Engineer: What surface of the target does this nanobody cover?

Analyst: It covers an exposed strand and the neighboring helices near the N terminus of the addiction module toxin RelE, from candidate phyla bacteria. The structures and binding effects discussed here are all computed, not measured.

Engineer: The target sequence is MADWKFIITSEAEADLDKLDEQIRQRILEKLKWFKENFDKIIPIPLGGEWKGFFKLRVGDWRIIYEIEILKKLITIHHIGRRDKIYKE

The starting nanobody is EVQLVESGGGLVQAGGSLRLSCAASGSTSGFYKMGWYRQAPGKQRVVVASIISVDIIYYSNSVKGRFTISRDNAKNTVYLQMNSLKPEDTAVYYCWLPLSLSNQYWGQGTQVTVSS

Backbone model:
Amino acid sequence: MADWKFIITSEAEADLDKLDEQIRQRILEKLKWFKENFDKIIPIPLGGEWKGFFKLRVGDWRIIYEIEILKKLITIHHIGRRDKIYKE
Amino acid sequence: EVQLVESGGGLVQAGGSLRLSCAASGSTSGFYKMGWYRQAPGKQRVVVASIISVDIIYYSNSVKGRFTISRDNAKNTVYLQMNSLKPEDTAVYYCWLPLSLSNQYWGQGTQVTVSS
Repeated sequence: MADWKFIITSEAEADLDKLDEQIRQRILEKLKWFKENFDKIIPIPLGGEWKGFFKLRVGDWRIIYEIEILKKLITIHHIGRRDKIYKE
Repeated sequence: EVQLVESGGGLVQAGGSLRLSCAASGSTSGFYKMGWYRQAPGKQRVVVASIISVDIIYYSNSVKGRFTISRDNAKNTVYLQMNSLKPEDTAVYYCWLPLSLSNQYWGQGTQVTVSS
């Protein structure tokens, strides 16, 4: 299994706190799957003002994350609906 | 009702280490994160580290690389390993369990004092 480290920003924690419990559970289950399978997936990059970041899909919701290869570090930056999250 | 029991604080010389523990008991079903805050004399309580239910972690910039948060889900216990302690780490450290935005539980706090 990969030795990648997973961290979360204060902004993404606040995003989790605001979610309905049912949606939060779906996000947390996807994050568990993401951690367990990161070494086997191909990250989906974002463009524009989000260049350098990647996305993970959960239904209508998106998780924006960053990869620092040298540190083997994944940072969860934002969690939000697809139609709103990229405008911030 | 939720009870938080903290241990591991104390007096230590700069460069030393301490390990804090916080066990949660009672009606803890549904919580998704635990963490540590600290409050230095005359300052506001600030976040040190938090860990969500899937072991994804936040560290404040002032403790990255020196502190490590971990947990034992079977025991509902969170730990804070504090290495390379500095006098500016002196504070009361609070265990924190947010069940929701409006329903948060705090421990009584444990004093950490780092002498130069």

Numbering runs sequentially along each chain, with no antibody scheme. How do the two meet?

Analyst: The binder's CDR1 faces the target's helical residues E13, D17, R24 and L28. CDR2 lies along the target's strand, F6 to I8, and reaches L31, K32 and K35. From CDR3, L101 rests against the target's D17 and K18.

Engineer: Could Y32F in the binder give a tighter hold on the target?

Analyst: No, the predicted hold is looser. Y32, in CDR1, hydrogen-bonds to the target's D17 and packs against D17, R24 and L28. Phenylalanine keeps the ring but lacks the hydroxyl, which suggests the hydrogen bond matters. The variant has no reliable placement on the target, so its own contacts are uncertain.

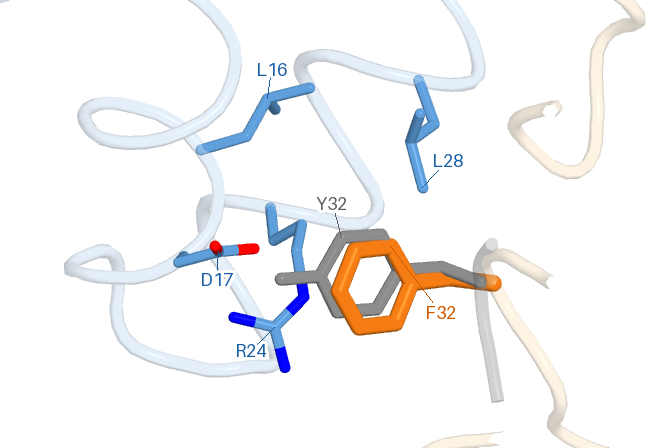
Y32F near the target's L16, D17, R24 and L28, with the old side chain gray, the new one orange and target residues blue. Only one of the repeated predictions is pictured each time, with dashes for its possible hydrogen bonds; the text counts only contacts that most of the models share.

Engineer: Does K33R compromise recognition?

Analyst: No, predicted recognition is essentially unaffected. The binder's K33, also in CDR1, forms salt bridges with the target's E13 and D17. Arginine keeps them and adds packing against E13, so either positive side chain seems to suit this acidic patch. The starting design remains the incumbent, the best so far, on which each variant is built.

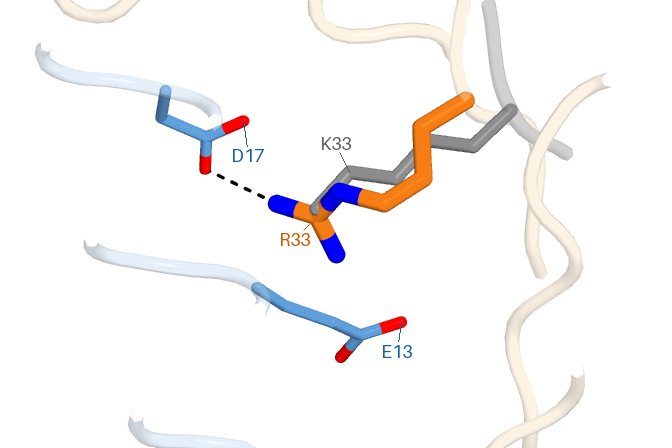
K33R beside the target's E13 and D17.

Engineer: Is the effect of S53D+I56A on affinity positive, negative or null?

Analyst: Negative, by prediction. In CDR2, S53 only grazes the target's L28, while I56 nestles among the target's F6, I7, I8, L31 and K35. Alanine would leave much of that largely hydrophobic site empty, and aspartate could put a charge near a leucine. Either might contribute, and the variant's binding geometry is unresolved.

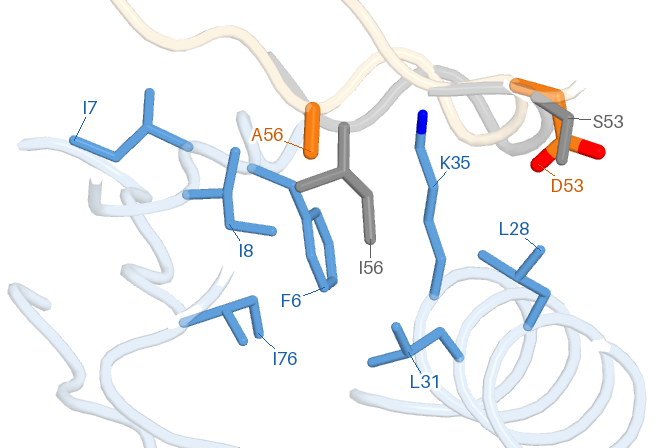
S53D+I56A with the target's F6, I7, I8, L28, L31 and K35.

Engineer: Could S50A tighten the hold?

Analyst: No, it is expected to loosen it. The binder's S50, in CDR2, hydrogen-bonds to the target's E13, and alanine has no hydroxyl to offer the carboxylate. That is a plausible cost in this design, though the variant cannot be positioned with confidence.

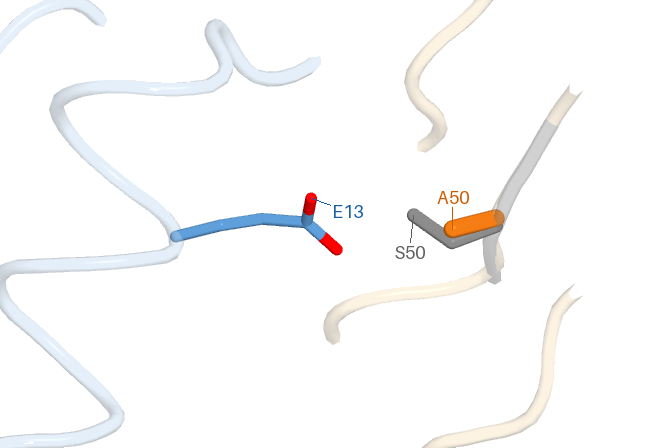
S50A near the target's E13, with the variant laid onto the earlier design's pose.

Engineer: Does I57L compromise recognition?

Analyst: No, predicted recognition improves, and this variant becomes the incumbent. Position 57 in CDR2 forms backbone-to-backbone hydrogen bonds with the target's F6 and I8, as neighboring strands do in a sheet. Leucine preserves them, and the binder's I52 gains packing against the target's I8. Moving the side chain's branch away from the backbone may let the loop settle differently.

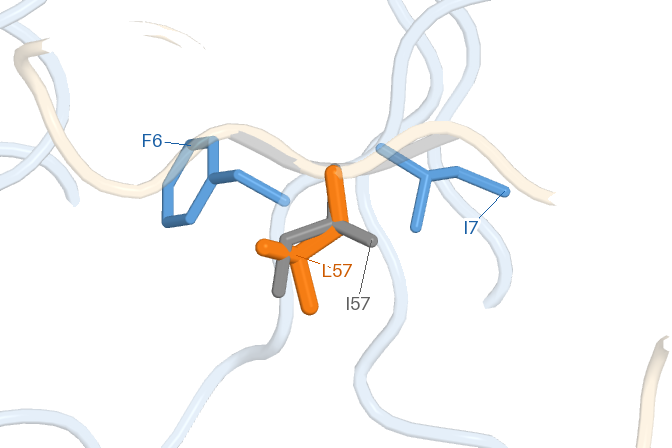
I57L alongside the target's F6 and I7.

Engineer: With L57 in place, what does I56T do to affinity?

Analyst: The computed effect is strongly negative. Threonine branches like isoleucine but is smaller and polar. It would probably fill less of the site around the target's F6, I8 and L31 and bring a hydroxyl into greasy surroundings. No dependable model of the complex emerges to confirm that.

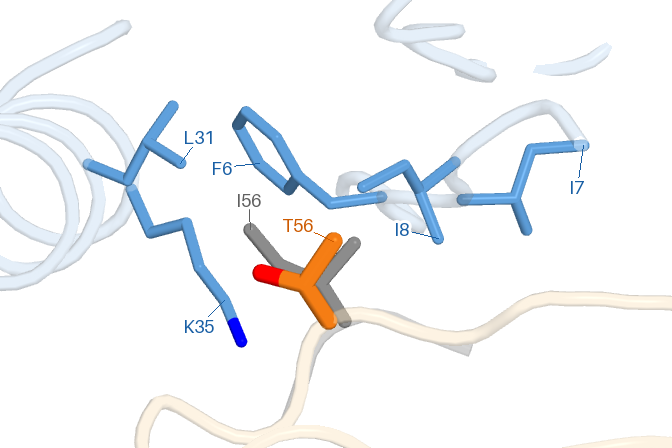
I56T among the target's F6, I7, I8, L31 and K35.

Engineer: Could Y32Q+L57Y give a tighter hold?

Analyst: No, the modelled hold is far looser. Glutamine can donate a hydrogen bond but lacks the ring that Y32 lays against the target's R24 and L28. Tyrosine at 57 adds bulk beside the paired strands. With both changed and the binder's placement in doubt, neither can be singled out.

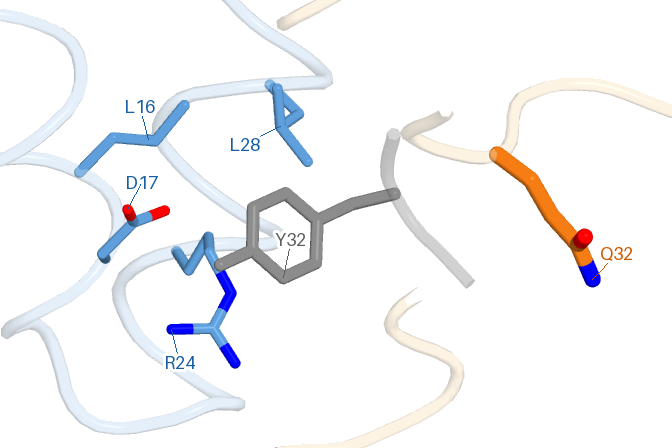
Y32Q near the target's L16, D17, R24 and L28, with the variant laid onto the earlier design's pose.

Engineer: Does Y32F compromise recognition now that the incumbent carries L57?

Analyst: Yes, severely in the prediction, and again no convincing bound arrangement appears. The incumbent's Y32 still hydrogen-bonds to the target's D17, and leucine at 57 does not seem to compensate for losing that hydroxyl.

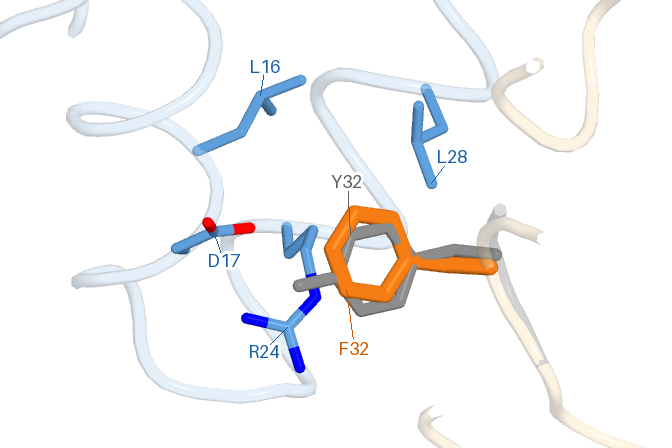
Y32F with the target's L16, D17, R24 and L28.

Engineer: Which way does I56M move affinity?

Analyst: Sharply downward, as computed. Methionine is hydrophobic and similar in volume to isoleucine, but longer, unbranched and more flexible. Its contacts cannot be trusted here. Taken with threonine, the result suggests that the site between the target's strand and its L31 and K35 needs both a nonpolar side chain and a compact, branched shape.

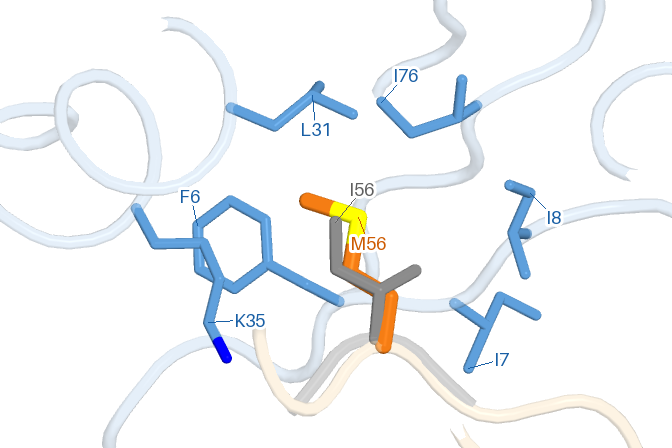
I56M amid the target's F6, I7, I8, L31 and K35.

Engineer: Could Y32K strengthen the hold?

Analyst: No, a much weaker hold is predicted, with no settled binding position. Lysine could in principle pair with the target's D17, but it gives up the flat ring and would bring a positive charge near the target's R24. A potential partner for D17 is apparently not enough.

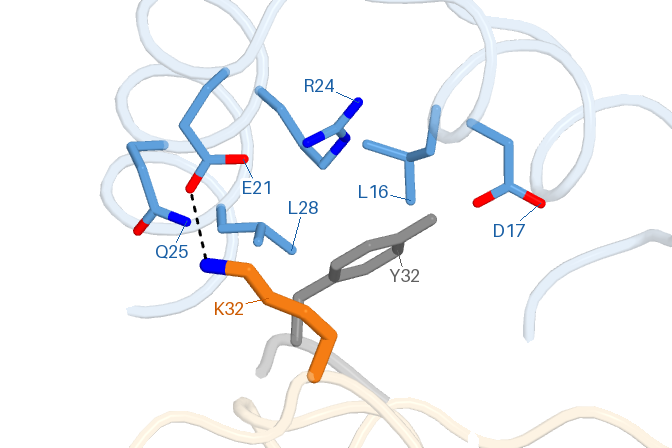
Y32K near the target's L16, D17, E21, R24, Q25 and L28.

Engineer: Does G30N+L57E compromise recognition?

Analyst: No, modelled recognition stays about the same. Position 30 in CDR1 makes no lasting contact as glycine or asparagine. E57 keeps the backbone bonds to the target's F6 and I8 and adds a salt bridge to its K5, while the binder's I52 loses its packing on I8. Those changes may offset each other. The incumbent keeps G30 and L57.

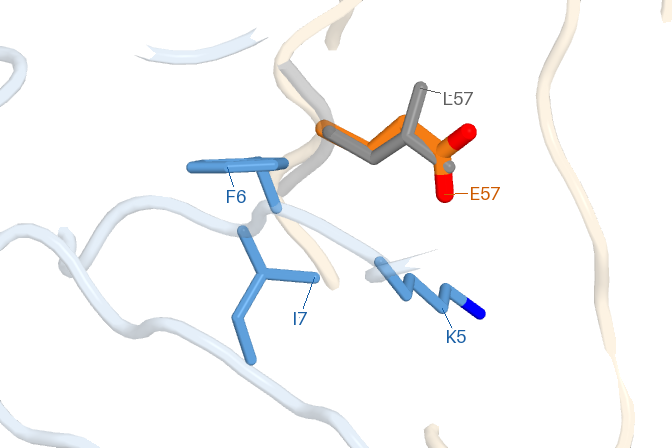
L57E beside the target's K5, F6 and I7.

Engineer: Is the effect of Q104D positive, negative or null?

Analyst: Null, or close to it, in the prediction. Neither glutamine nor aspartate at this CDR3 position consistently touches the target, so the new charge probably has little to act on. It is not carried forward.

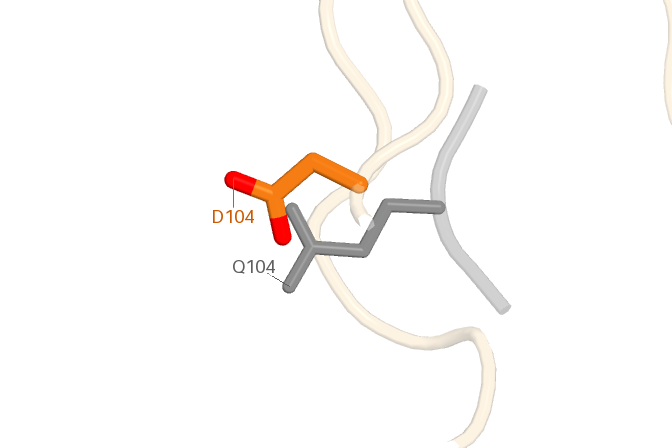
Q104D, with no target residue close enough to be drawn.

Engineer: Could P98A+N103L give a tighter hold?

Analyst: Yes, the predicted hold is far tighter, and this becomes the incumbent. Neither CDR3 position has a steady target contact before or after. Elsewhere, the binder's I52 gains packing against the target's E13, and S50 loses its hydrogen bond to E13, so that bond is dispensable in this setting. These contacts do not explain so large a gain. Releasing proline's backbone constraint or adding a hydrophobic leucine might reshape the loop, but the credit belongs to the pair.

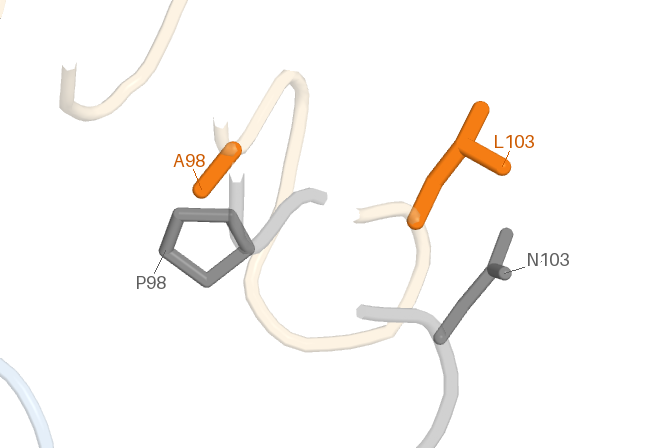
P98A+N103L, with no target residue near enough to be shown.

Engineer: On that incumbent, does Y32W compromise recognition?

Analyst: Yes, predicted recognition suffers badly. Tryptophan packs against the target's L16, D17 and R24, but the hydrogen bond to D17 and the contact with L28 disappear. The binder's I52 also leaves E13. S50 regains its bond to E13, and V54 picks up packing on the target's L28 and a backbone hydrogen bond to K35, yet these do not compensate. The larger ring seems to shift the interface without replacing tyrosine's hydroxyl.

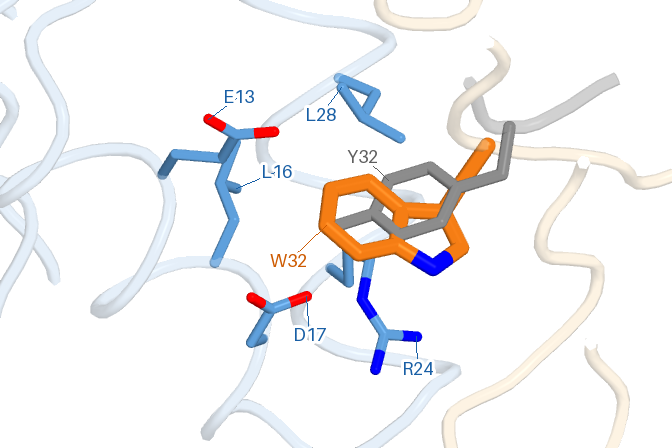
Y32W against the target's E13, L16, D17, R24 and L28.

Engineer: What is the effect of I52S+L101G on affinity?

Analyst: Strongly negative, as modelled. In CDR2, I52 packs against the target's E13, whereas serine makes no sustained contact. In CDR3, L101 packs against the target's D17, whereas glycine merely brushes E21. The binder's V54 gains contact with L28, but stripping nonpolar cover from the acidic patch probably costs more. Each substitution's share is unknown.

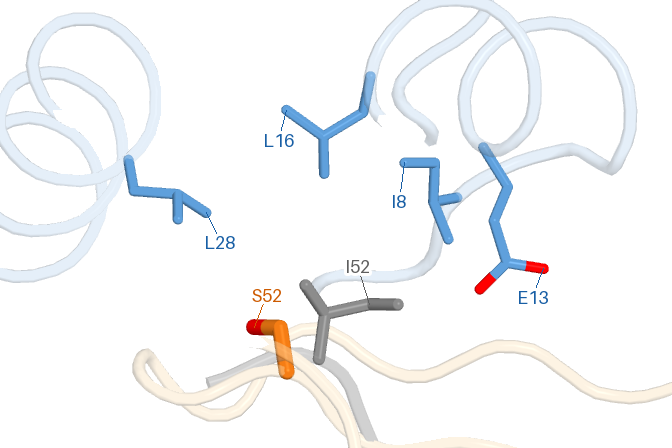
I52S near the target's I8, E13, L16 and L28.

Engineer: Could Y32F+K33R tighten the hold?

Analyst: No, the expected hold is much looser, and the bound geometry is uncertain. On earlier incumbents, K33R alone is neutral and Y32F alone is harmful. The missing hydroxyl is therefore the likelier cause, and arginine's ability to reach the target's D17 does not appear to rescue it.

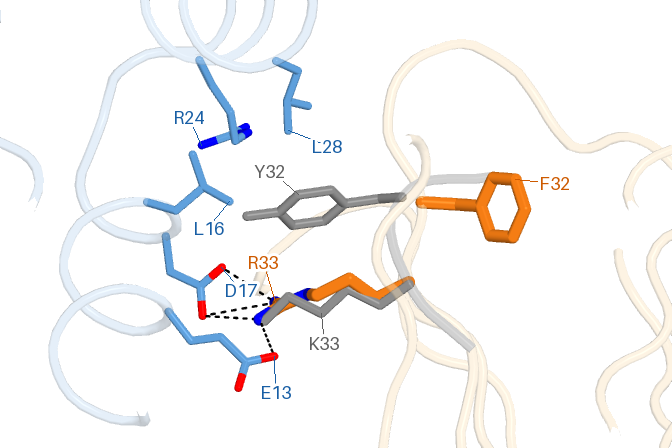
Y32F+K33R with the target's E13, L16, D17, R24 and L28.

Engineer: Does Y58T compromise recognition?

Analyst: Yes, predicted recognition declines. The binder's Y58, in CDR2, lies across the target's I8, T9 and S10, where the strand runs into a helix. Threonine trades that packing for a hydrogen bond to the backbone of I8, and the binder's I52 gains contact with the target's L16. The ring's broad coverage seems to be worth more.

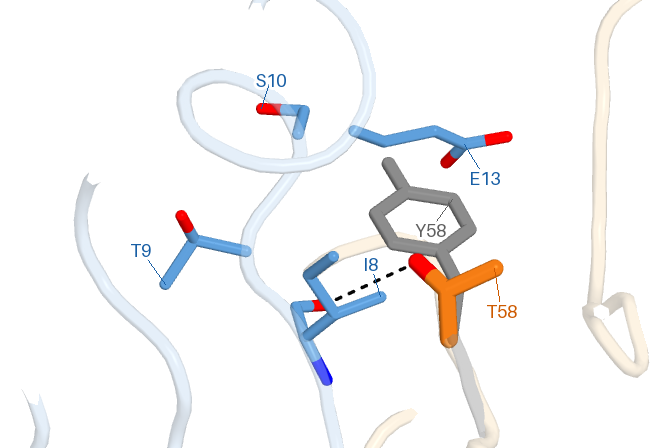
Y58T beside the target's I8, T9, S10 and E13.

Engineer: Which design comes out best overall?

Analyst: The one carrying I57L+P98A+N103L. It is predicted to bind far better than the starting nanobody, although confidence in its interface is only moderate.

Its sequence is EVQLVESGGGLVQAGGSLRLSCAASGSTSGFYKMGWYRQAPGKQRVVVASIISVDILYYSNSVKGRFTISRDNAKNTVYLQMNSLKPEDTAVYYCWLALSLSLQYWGQGTQVTVSS

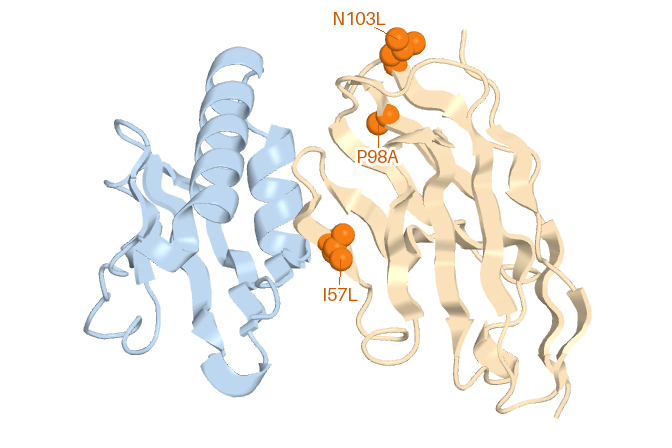
The whole final complex, with the target pale blue, the binder pale orange and side chains that differ from the start as orange spheres.

Engineer: So what does this target want from a binder?

Analyst: At the helices, the predictions favor tyrosine at binder position 32, with a hydroxyl for the target's D17 and a ring for R24 and L28. They favor a positive charge at 33 for the target's E13 and D17, with lysine and arginine comparable where compared alone. I52 and L101 supply nonpolar packing on the same acidic residues and are best not trimmed together.

Along the strand, they favor isoleucine at 56 to fit among the target's F6, I7, I8, L31 and K35, and tyrosine at 58 to cover I8 through S10. Position 57 pairs through its backbone and allows some variety, with leucine preferred to isoleucine. Away from direct contact, they favor A98 and L103 together in CDR3.

The predictions argue against replacing Y32, even with another aromatic, against smaller, polar or unbranched side chains at 56, and against giving up the ring at 58 for a hydrogen bond.